Biochemist: The target is a lipocalin family protein from Myroides: MSKQEIMYSHVEDIMGGSTLACSSDDNSSTPDYKTSIQGTWKDSKTIFLDKDKKVIGEELASDNNGCGIDEREFKGDVANFKYYYKKIVGNTSECVTDEFTDKFEIKGNKISFIDEEGEIEEYEITELNKSKLVILDLEEVTESEVEGYPKGTVYIKLELVRK

The starting nanobody, numbered sequentially, is: QVQLVESGGGLVQAGGSLRLSCTASGYTFRINIMAWYRQAPGKERELVAAIDKDGSADYADSVKGRFTISRDNTKNTVSLQMDSLKPEDTAVYYCNAHKLRFMPPAGNSFWGQGTQVTVSS

Computed backbone of the complex, before any changes:
């Protein structure tokens, strides 16, 4: 191996390896949904879509009859959900919190929640920044599920804001 | 998803009793509330009774003391014991379940096909 061949090899390694590695470490232009999703989010609104995924309406998130707005916490590879509802107890009512935990995985713009029984729910992340998270339900709504939705609703998105 | 199948409807004389049953199948792990609704011809669907996982029940005033809701979480079954039936109780009775999932609860309600209850005077 000549000195010139050795020099060409070192130049290729230096130029290709170090320059490209430094550029690839600056992935600010590439979404990193796993990192960006971390933290606690509150429901903000439901967005109603037609069959072509065109927005046809919005509804503010429920405060669950004054008990609170539902929350989602992402911590590592675990998602914790906190749901509020009003429970009737005899002649009175009280606010109750239900909590449950799923593992979650993100592949590209798809997020999957896996419960302890192995049930999988898959959704699409359509927007995620410092303050906003938007999740599309990939399954079409059914007529029994759409009672109370705007006429023509086929898909829904959930918009959340960082708590 | 969740499928609900009702049974136990029929014709009964006033003062009689019926027991409705509803079994949930599919992904039932996160069902937190099960309920019975009813709808008479020309009227709005109304809540009859609801029961949570802990067995805490609520009733419409018109059926309180006559109807009893119960739940078997191991069989995913909700039942409605209807005693002292009146002609005004004539309706289609629907089973309903609410499931906790990622999406908002407003879209998480599942309905059965309904079962006819007819109370003759």
């Amino acid at each position: 191996m000549s000195k010139q061949e050795i020099m060409y090899s070192h130049v290729e390694d230096i130029m290709g390896g170090s320059t490209l590695a430094c550029s690839s470490d600056d992935n600010s232009s590439t979404p990193d949904y796993k990192t960006s999703i971390q933290g606690t989010w509150k429901d903000s609104k439901t967005i109603f879509l037609d069959k072509d995924k065109k927005v046809i309406g919005e509804e503010l998130a429920s405060d669950n009859n004054g008990c609170g707005i539902d929350e989602r916490e992402f911590k590592g590879d675990v998602a914790n959900f906190k749901y509020y509802y009003k429970k009737i107890v005899g002649n009175t009512s009280e606010c109750v919190t239900d909590e449950f935990t799923d593992k979650f995985e993100i592949k590209g713009n798809k997020i999957s929640f896996i419960d302890e029984e192995g049930e999988i729910e898959e959704y699409e992340i359509t927007e995620l920044n410092k303050s906003k998270l938007v999740i599309l339900d990939l399954e079409e709504v059914t007529e029994s599920e759409v009672e109370g939705y705007p006429k023509g609703t086929v898909y829904i998105k959930l918009e959340l804001v960082r708590k | 998803q969740v499928q609900l199948v009702e049974s136990g409807g029929g014709l009964v004389q006033a003062g009689g009793s019926l027991r409705l049953s509803c079994t949930a199948s599919g992904y039932t792990f996160r069902i937190n509330i099960m309920a019975w609704y009813r709808q008479a011809p020309g009227k709005e669907r109304e809540l009859v009774a609801a029961i949570d996982k802990d067995g805490s029940a609520d009733y419409a005033d018109s059926v309180k003391g006559r109807f009893t809701i119960s739940r078997d979480n191991t069989k995913n079954t909700v039942s409605l014991q209807m005693d002292s039936l009146k002609p005004e109780d004539t309706a289609v009775y629907y089973c309903n379940a609410h499931k906790l999932r990622f999406m908002p609860p407003a879209g998480n309600s599942f309905w059965g096909q309904g079962t006819q209850v007819t109370v003759s005077s």

Structural biologist: All structures and binding changes here are computed by a prediction model, not measured.

Biochemist: Take p.Asp58Asn+p.Phe102Arg. In CDR2, Asp58 touches target Ile88; in CDR3, Phe102 nestles among target Arg72, Phe81, Phe113, Tyr123, Ile135 and Leu158. Which way does predicted affinity move?

Structural biologist: Downward, and no reliable binding mode emerges. Those largely hydrophobic surroundings may disfavor arginine, though either mutation could be responsible.

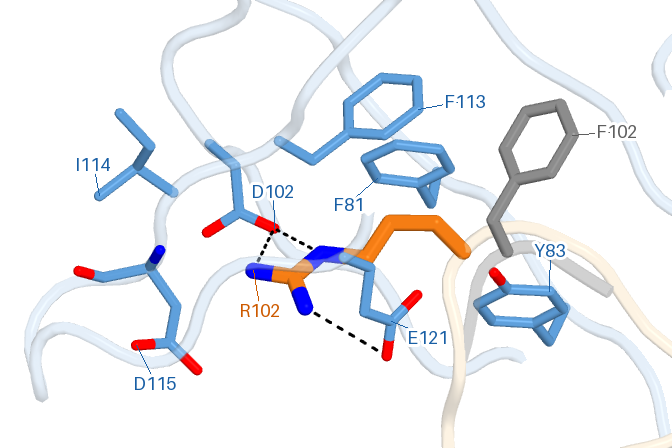
Binder p.Phe102Arg near target Phe81, Asp102 and Phe113, with old side chains gray, new ones orange and target residues blue. Only one of the repeated predictions is pictured each time, with dashes for its possible hydrogen bonds; only those that persist from model to model count as bonds in the text.

Biochemist: In CDR3, Leu100 contacts target Tyr83, Asp98 and Phe100, and Pro104 meets target Leu158. Does p.Leu100Glu+p.Pro104Glu gain or lose predicted affinity?

Structural biologist: It loses affinity, and its placement is uncertain. Swapping nonpolar contacts for carboxylates is probably costly against so acidic a target.

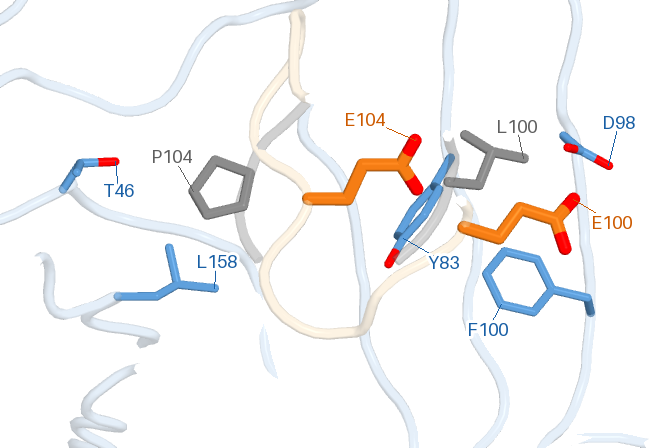
Binder p.Leu100Glu+p.Pro104Glu with target Tyr83, Asp98, Phe100 and Leu158.

Biochemist: Next, p.Arg101Leu+p.Phe102Tyr changes that same phenylalanine and its neighbor, which forms a salt bridge with target Asp137. Is it expected to bind worse?

Structural biologist: No, about equally, so the starting design stays. Leu101 loses the bridge but keeps a backbone hydrogen bond to target Tyr83. Tyr102 hydrogen-bonds to target Asp102, perhaps compensating.

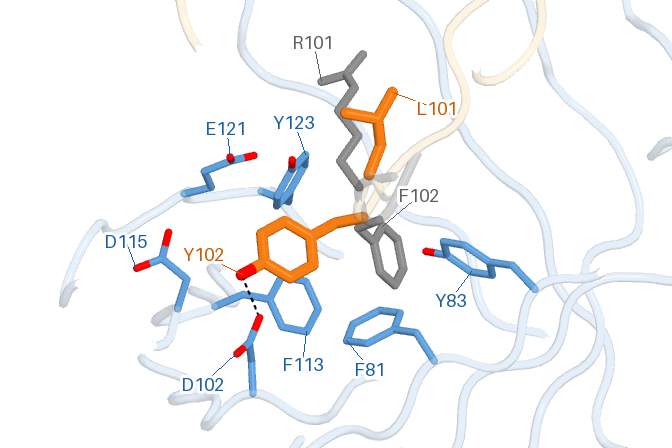
Binder p.Arg101Leu+p.Phe102Tyr with target Phe81, Tyr83, Asp102 and Tyr123.

Biochemist: CDR1's Tyr27 rests against target Glu119, and Phe102 has its aromatic neighbors. How does p.Tyr27Ile+p.Phe102Leu affect the modelled bound state?

Structural biologist: It is greatly destabilised, with no dependable arrangement to inspect. Both rings go together, so I cannot say which loss matters.

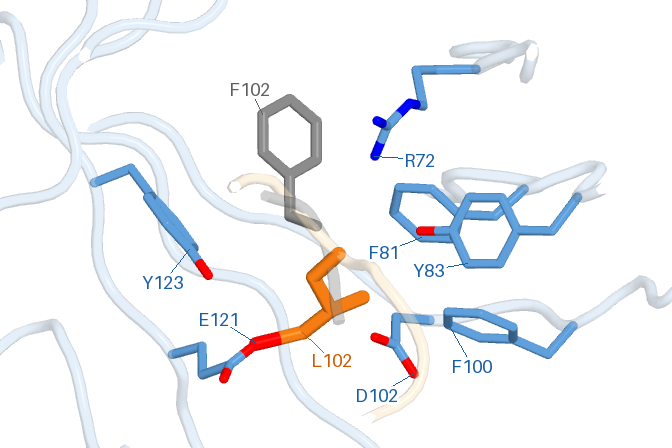
Binder p.Phe102Leu with target Arg72, Phe81 and Tyr123.

Biochemist: Asp54, in CDR2, has no consistent target contact. Does p.Asp54Asn+p.Phe102Arg tighten or loosen the modelled complex?

Structural biologist: It loosens it, again leaving the placement unresolved. Arg102 is common to two weakened mutants, which casts suspicion on it without isolating it.

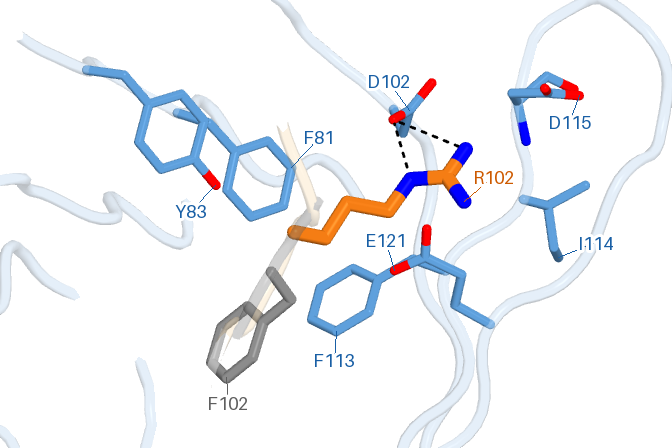
Binder p.Phe102Arg with target Phe81, Phe113 and Glu121.

Biochemist: Asn32, in CDR1, only grazes target Tyr85 and Asp98. Rate p.Asn32Asp for predicted binding: helps, hurts or neutral?

Structural biologist: Hurts. The model finds no convincing orientation, but repulsion from target Asp98 is a plausible cause.

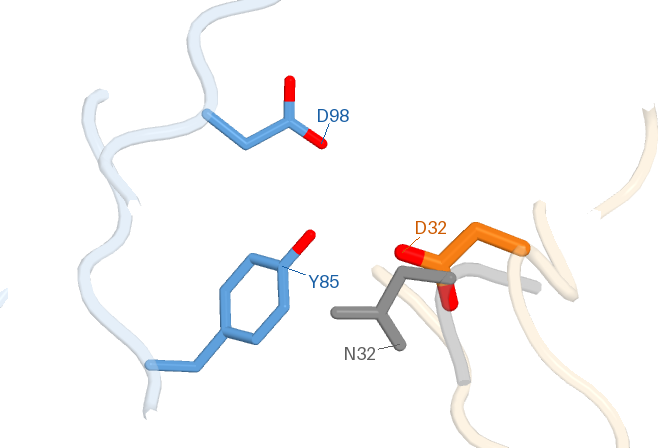
Binder p.Asn32Asp with target Tyr85 and Asp98.

Biochemist: With p.Phe102His alone, replacing the ring beside target Phe81 and Phe113, where does predicted affinity go?

Structural biologist: Upward, making this the current lead. The binder shifts, and His102 keeps those aromatic neighbors while hydrogen-bonding to target Asp102 and Glu121. Its ring nitrogens likely satisfy polar groups that phenylalanine cannot.

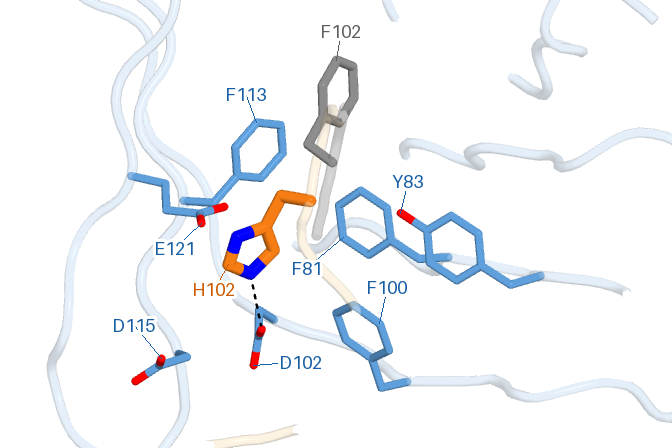
Binder p.Phe102His with target Phe81, Asp102, Phe113 and Glu121.

Biochemist: In the current lead, CDR2's Ser56 hydrogen-bonds to target Lys87, and Arg101 pairs with target Glu121 and Asp137. Does p.Ser56Thr+p.Arg101Lys gain or lose predicted affinity?

Structural biologist: It loses affinity. Thr56 touches target Lys87 without the hydrogen bond, and Lys101 makes neither salt bridge despite its charge. Either loss, or the accompanying shift, could contribute.

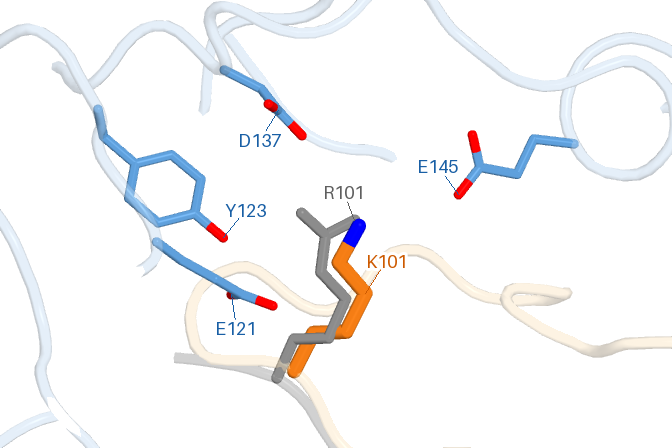
Binder p.Arg101Lys with target Glu121, Asp137 and Glu145.

Biochemist: Now p.Phe29Ser+p.His102Val. CDR1's Phe29 lies against target Asp115, Glu116 and Glu117, while His102 bonds to target Asp102 and Glu121. Should we expect worse binding?

Structural biologist: No, better; both mutations enter the current lead. Ser29 hydrogen-bonds to target Glu116 and Glu117, and a hydroxyl probably suits that acidic loop. Val102 loses the side-chain hydrogen bonds but keeps backbone bonds and contact with target Phe81 and Phe113. Their separate contributions are unknown.

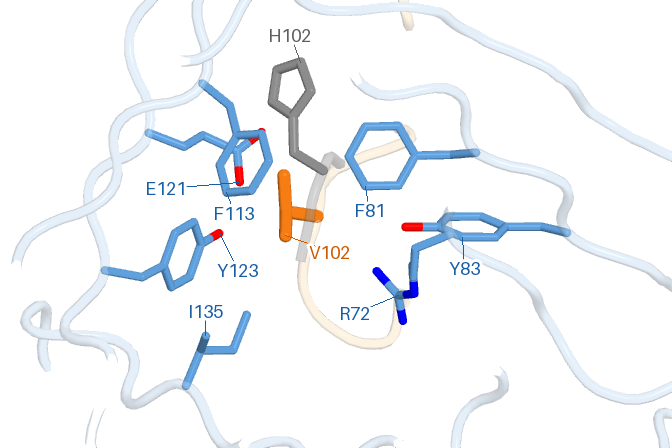
Binder p.His102Val with target Arg72, Phe81, Phe113 and Tyr123.

Biochemist: Arg101 now pairs with target Glu121, Asp137 and Glu145, and CDR3's Gly107 makes a backbone bond to target Ser144. What does p.Arg101Asn+p.Gly107Ser do to the modelled bound state?

Structural biologist: It stabilises it, and both carry forward. Yet the salt bridges vanish and Ser107 has no lasting contact, so local contacts don't explain it. Repositioning may: binder Pro104 reaches target Ile156, and binder Ala106 meets target Tyr83.

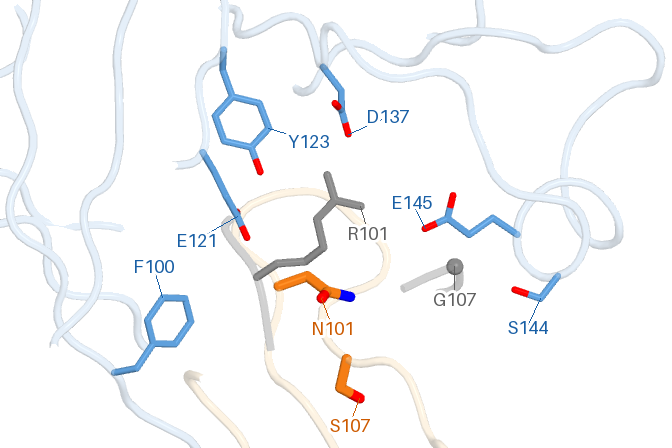
Binder p.Arg101Asn+p.Gly107Ser with target Glu121, Asp137, Ser144 and Glu145.

Biochemist: Pro104 sits against target Ile156 and Leu158. Does p.Pro104Asn tighten or loosen the computed complex?

Structural biologist: It loosens it greatly. Asn104 leaves both residues, instead touching target Tyr83 and hydrogen-bonding to target Asp70. In this version of the loop, proline's rigidity and nonpolar contacts may hold CDR3 in place.

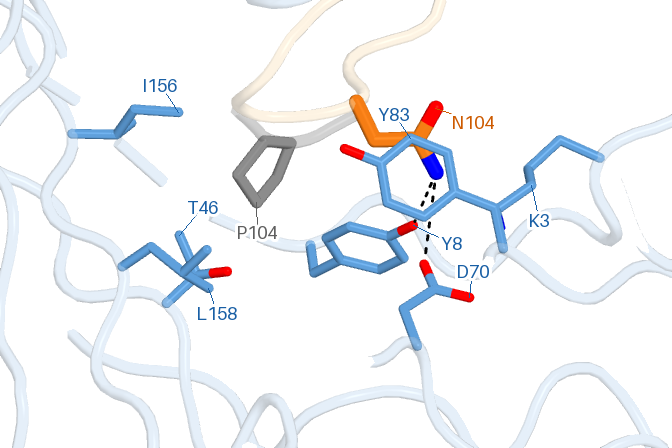
Binder p.Pro104Asn with target Asp70, Tyr83, Ile156 and Leu158.

Biochemist: Tyr27 contacts target Glu119, and Leu100 contacts target Asp98 and Phe100. Is p.Tyr27Trp+p.Leu100Ile predicted to help, hurt or be neutral?

Structural biologist: To hurt. Trp27 adds a hydrogen bond to target Asp115, and Ile100 keeps leucine's neighbors while adding target Tyr83. The contacts give no clear reason for the decline.

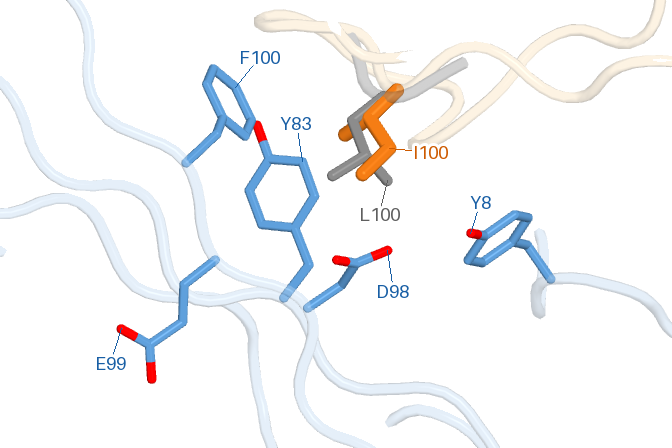
Binder p.Leu100Ile with target Tyr83, Asp98 and Phe100.

Biochemist: CDR3's Asn108 just brushes target Glu145. Which way does p.Asn108Asp move predicted affinity?

Structural biologist: It stays about level, and the current lead stands. Asp108 puts like charges close together, but this peripheral position may be exposed enough for water to screen them.

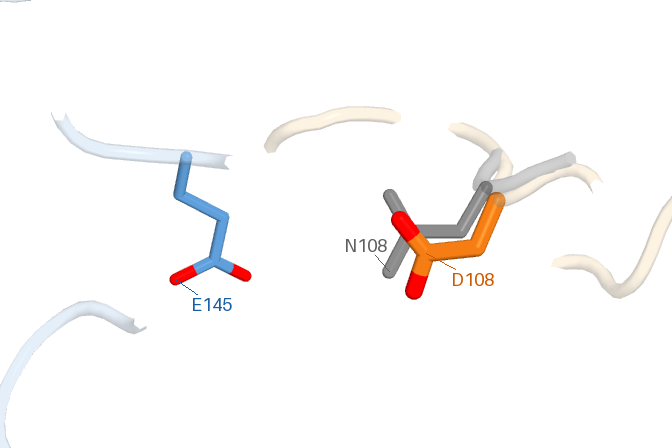
Binder p.Asn108Asp with target Glu145.

Biochemist: Ser29 now hydrogen-bonds to target Asp115, with Asn108 still at the edge. Does p.Ser29Arg+p.Asn108Tyr gain or lose affinity in the model?

Structural biologist: It loses affinity, although Arg29 forms a salt bridge with target Asp115 and Tyr108 still only skims target Glu145. The contacts don't account for that; complementary charge offers no guarantee.

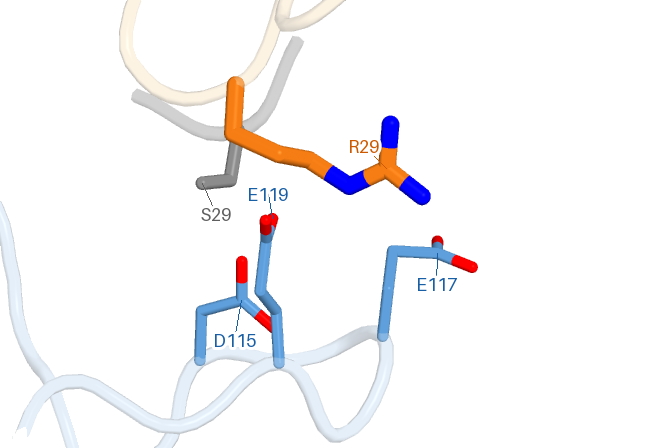
Binder p.Ser29Arg with target Asp115, Glu117 and Glu119.

Biochemist: Consider p.Leu100Trp+p.Met103Arg. Leu100 meets target Asp98 and Phe100; CDR3's Met103 lies among target Tyr123, Ile135, Asp137, Lys157 and Leu158. Is predicted binding worse?

Structural biologist: Yes, worse. Trp100 hydrogen-bonds to target Asp98, and Arg103 pairs with target Asp137 and Glu145 but leaves Ile135 and Leu158. Lost hydrophobic contact and a shifted binder may outweigh the new bonds.

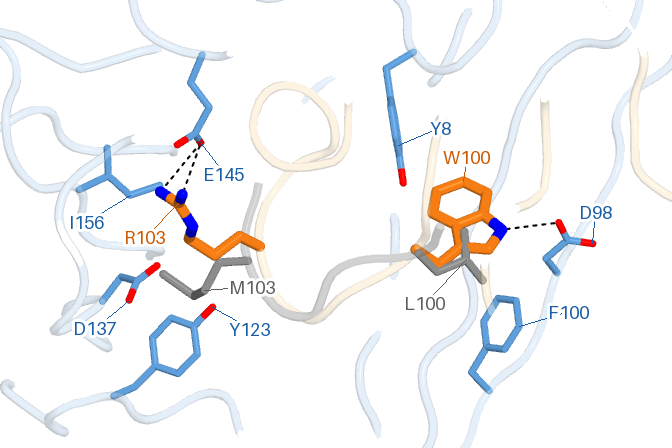
Binder p.Leu100Trp+p.Met103Arg with target Asp98, Phe100, Asp137 and Glu145.

Biochemist: Asn101 bonds through its backbone to target Tyr83, Val102 sits by target Phe81 and Phe113, and Pro104 touches target Ile156 and Leu158. How does p.Asn101Arg+p.Val102His+p.Pro104Asn affect the modelled bound state?

Structural biologist: It is stabilised, and all three are kept. Arg101 pairs with target Asp137 and Glu145, and His102 regains its bonds to target Asp102 and Glu121. Asn104 now hydrogen-bonds to target Asp137 and Glu145 while touching Ile156. Since p.Pro104Asn alone was so damaging in the model, its effect apparently depends on its neighbors.

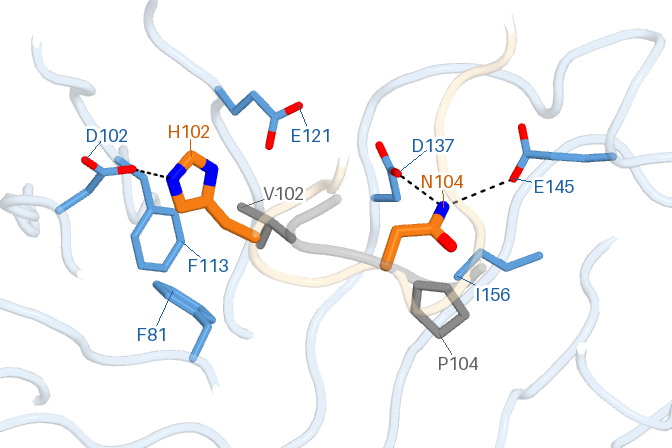
Binder p.Asn101Arg+p.Val102His+p.Pro104Asn with target Asp102, Glu121, Asp137 and Glu145.

Biochemist: Which design is best overall?

Structural biologist: That one, with a confidently modelled interface and far better predicted binding than the start. Its net changes are p.Phe29Ser+p.Phe102His+p.Pro104Asn+p.Gly107Ser: QVQLVESGGGLVQAGGSLRLSCTASGYTSRINIMAWYRQAPGKERELVAAIDKDGSADYADSVKGRFTISRDNTKNTVSLQMDSLKPEDTAVYYCNAHKLRHMNPASNSFWGQGTQVTVSS

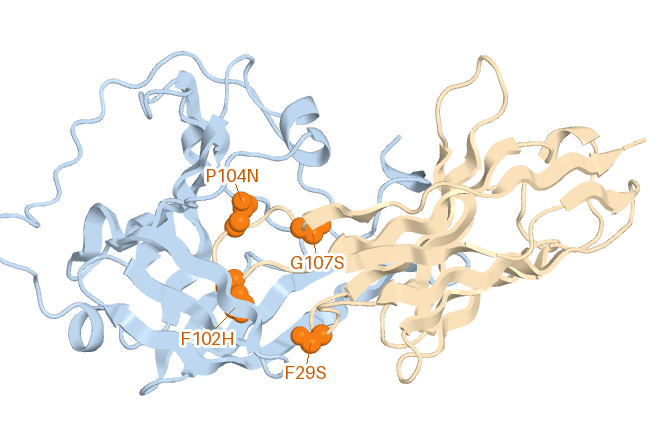
The final complex, with the target pale blue, the binder pale orange and side chains differing from the start as orange spheres.

Biochemist: So what does this target want from a binder?

Structural biologist: The predictions favor a CDR3 that combines nonpolar contact with hydrogen bonds to nearby acids. At binder position 102, histidine does both and is the only substitution that improves the model on its own, though valine is accommodated. Keep Leu100 against target Tyr83 and Phe100, and Met103 among target Phe113, Tyr123 and Ile135. Position 101 holds its backbone bond to target Tyr83 with varied side chains, so arginine's salt bridges seem optional. At 104, asparagine is favored only alongside Arg101 and His102; otherwise keep proline.

Outside CDR3, the favored design sets a small, polar Ser29 against the target's acidic loop, with Tyr27 and a positively charged Arg30 nearby, while Asp52 and Ser56 engage target Lys87. The predictions argue against aspartate at binder position 32 and, less certainly because those mutations came in pairs, against glutamate at 100 or 104 and arginine at 29, 102 or 103.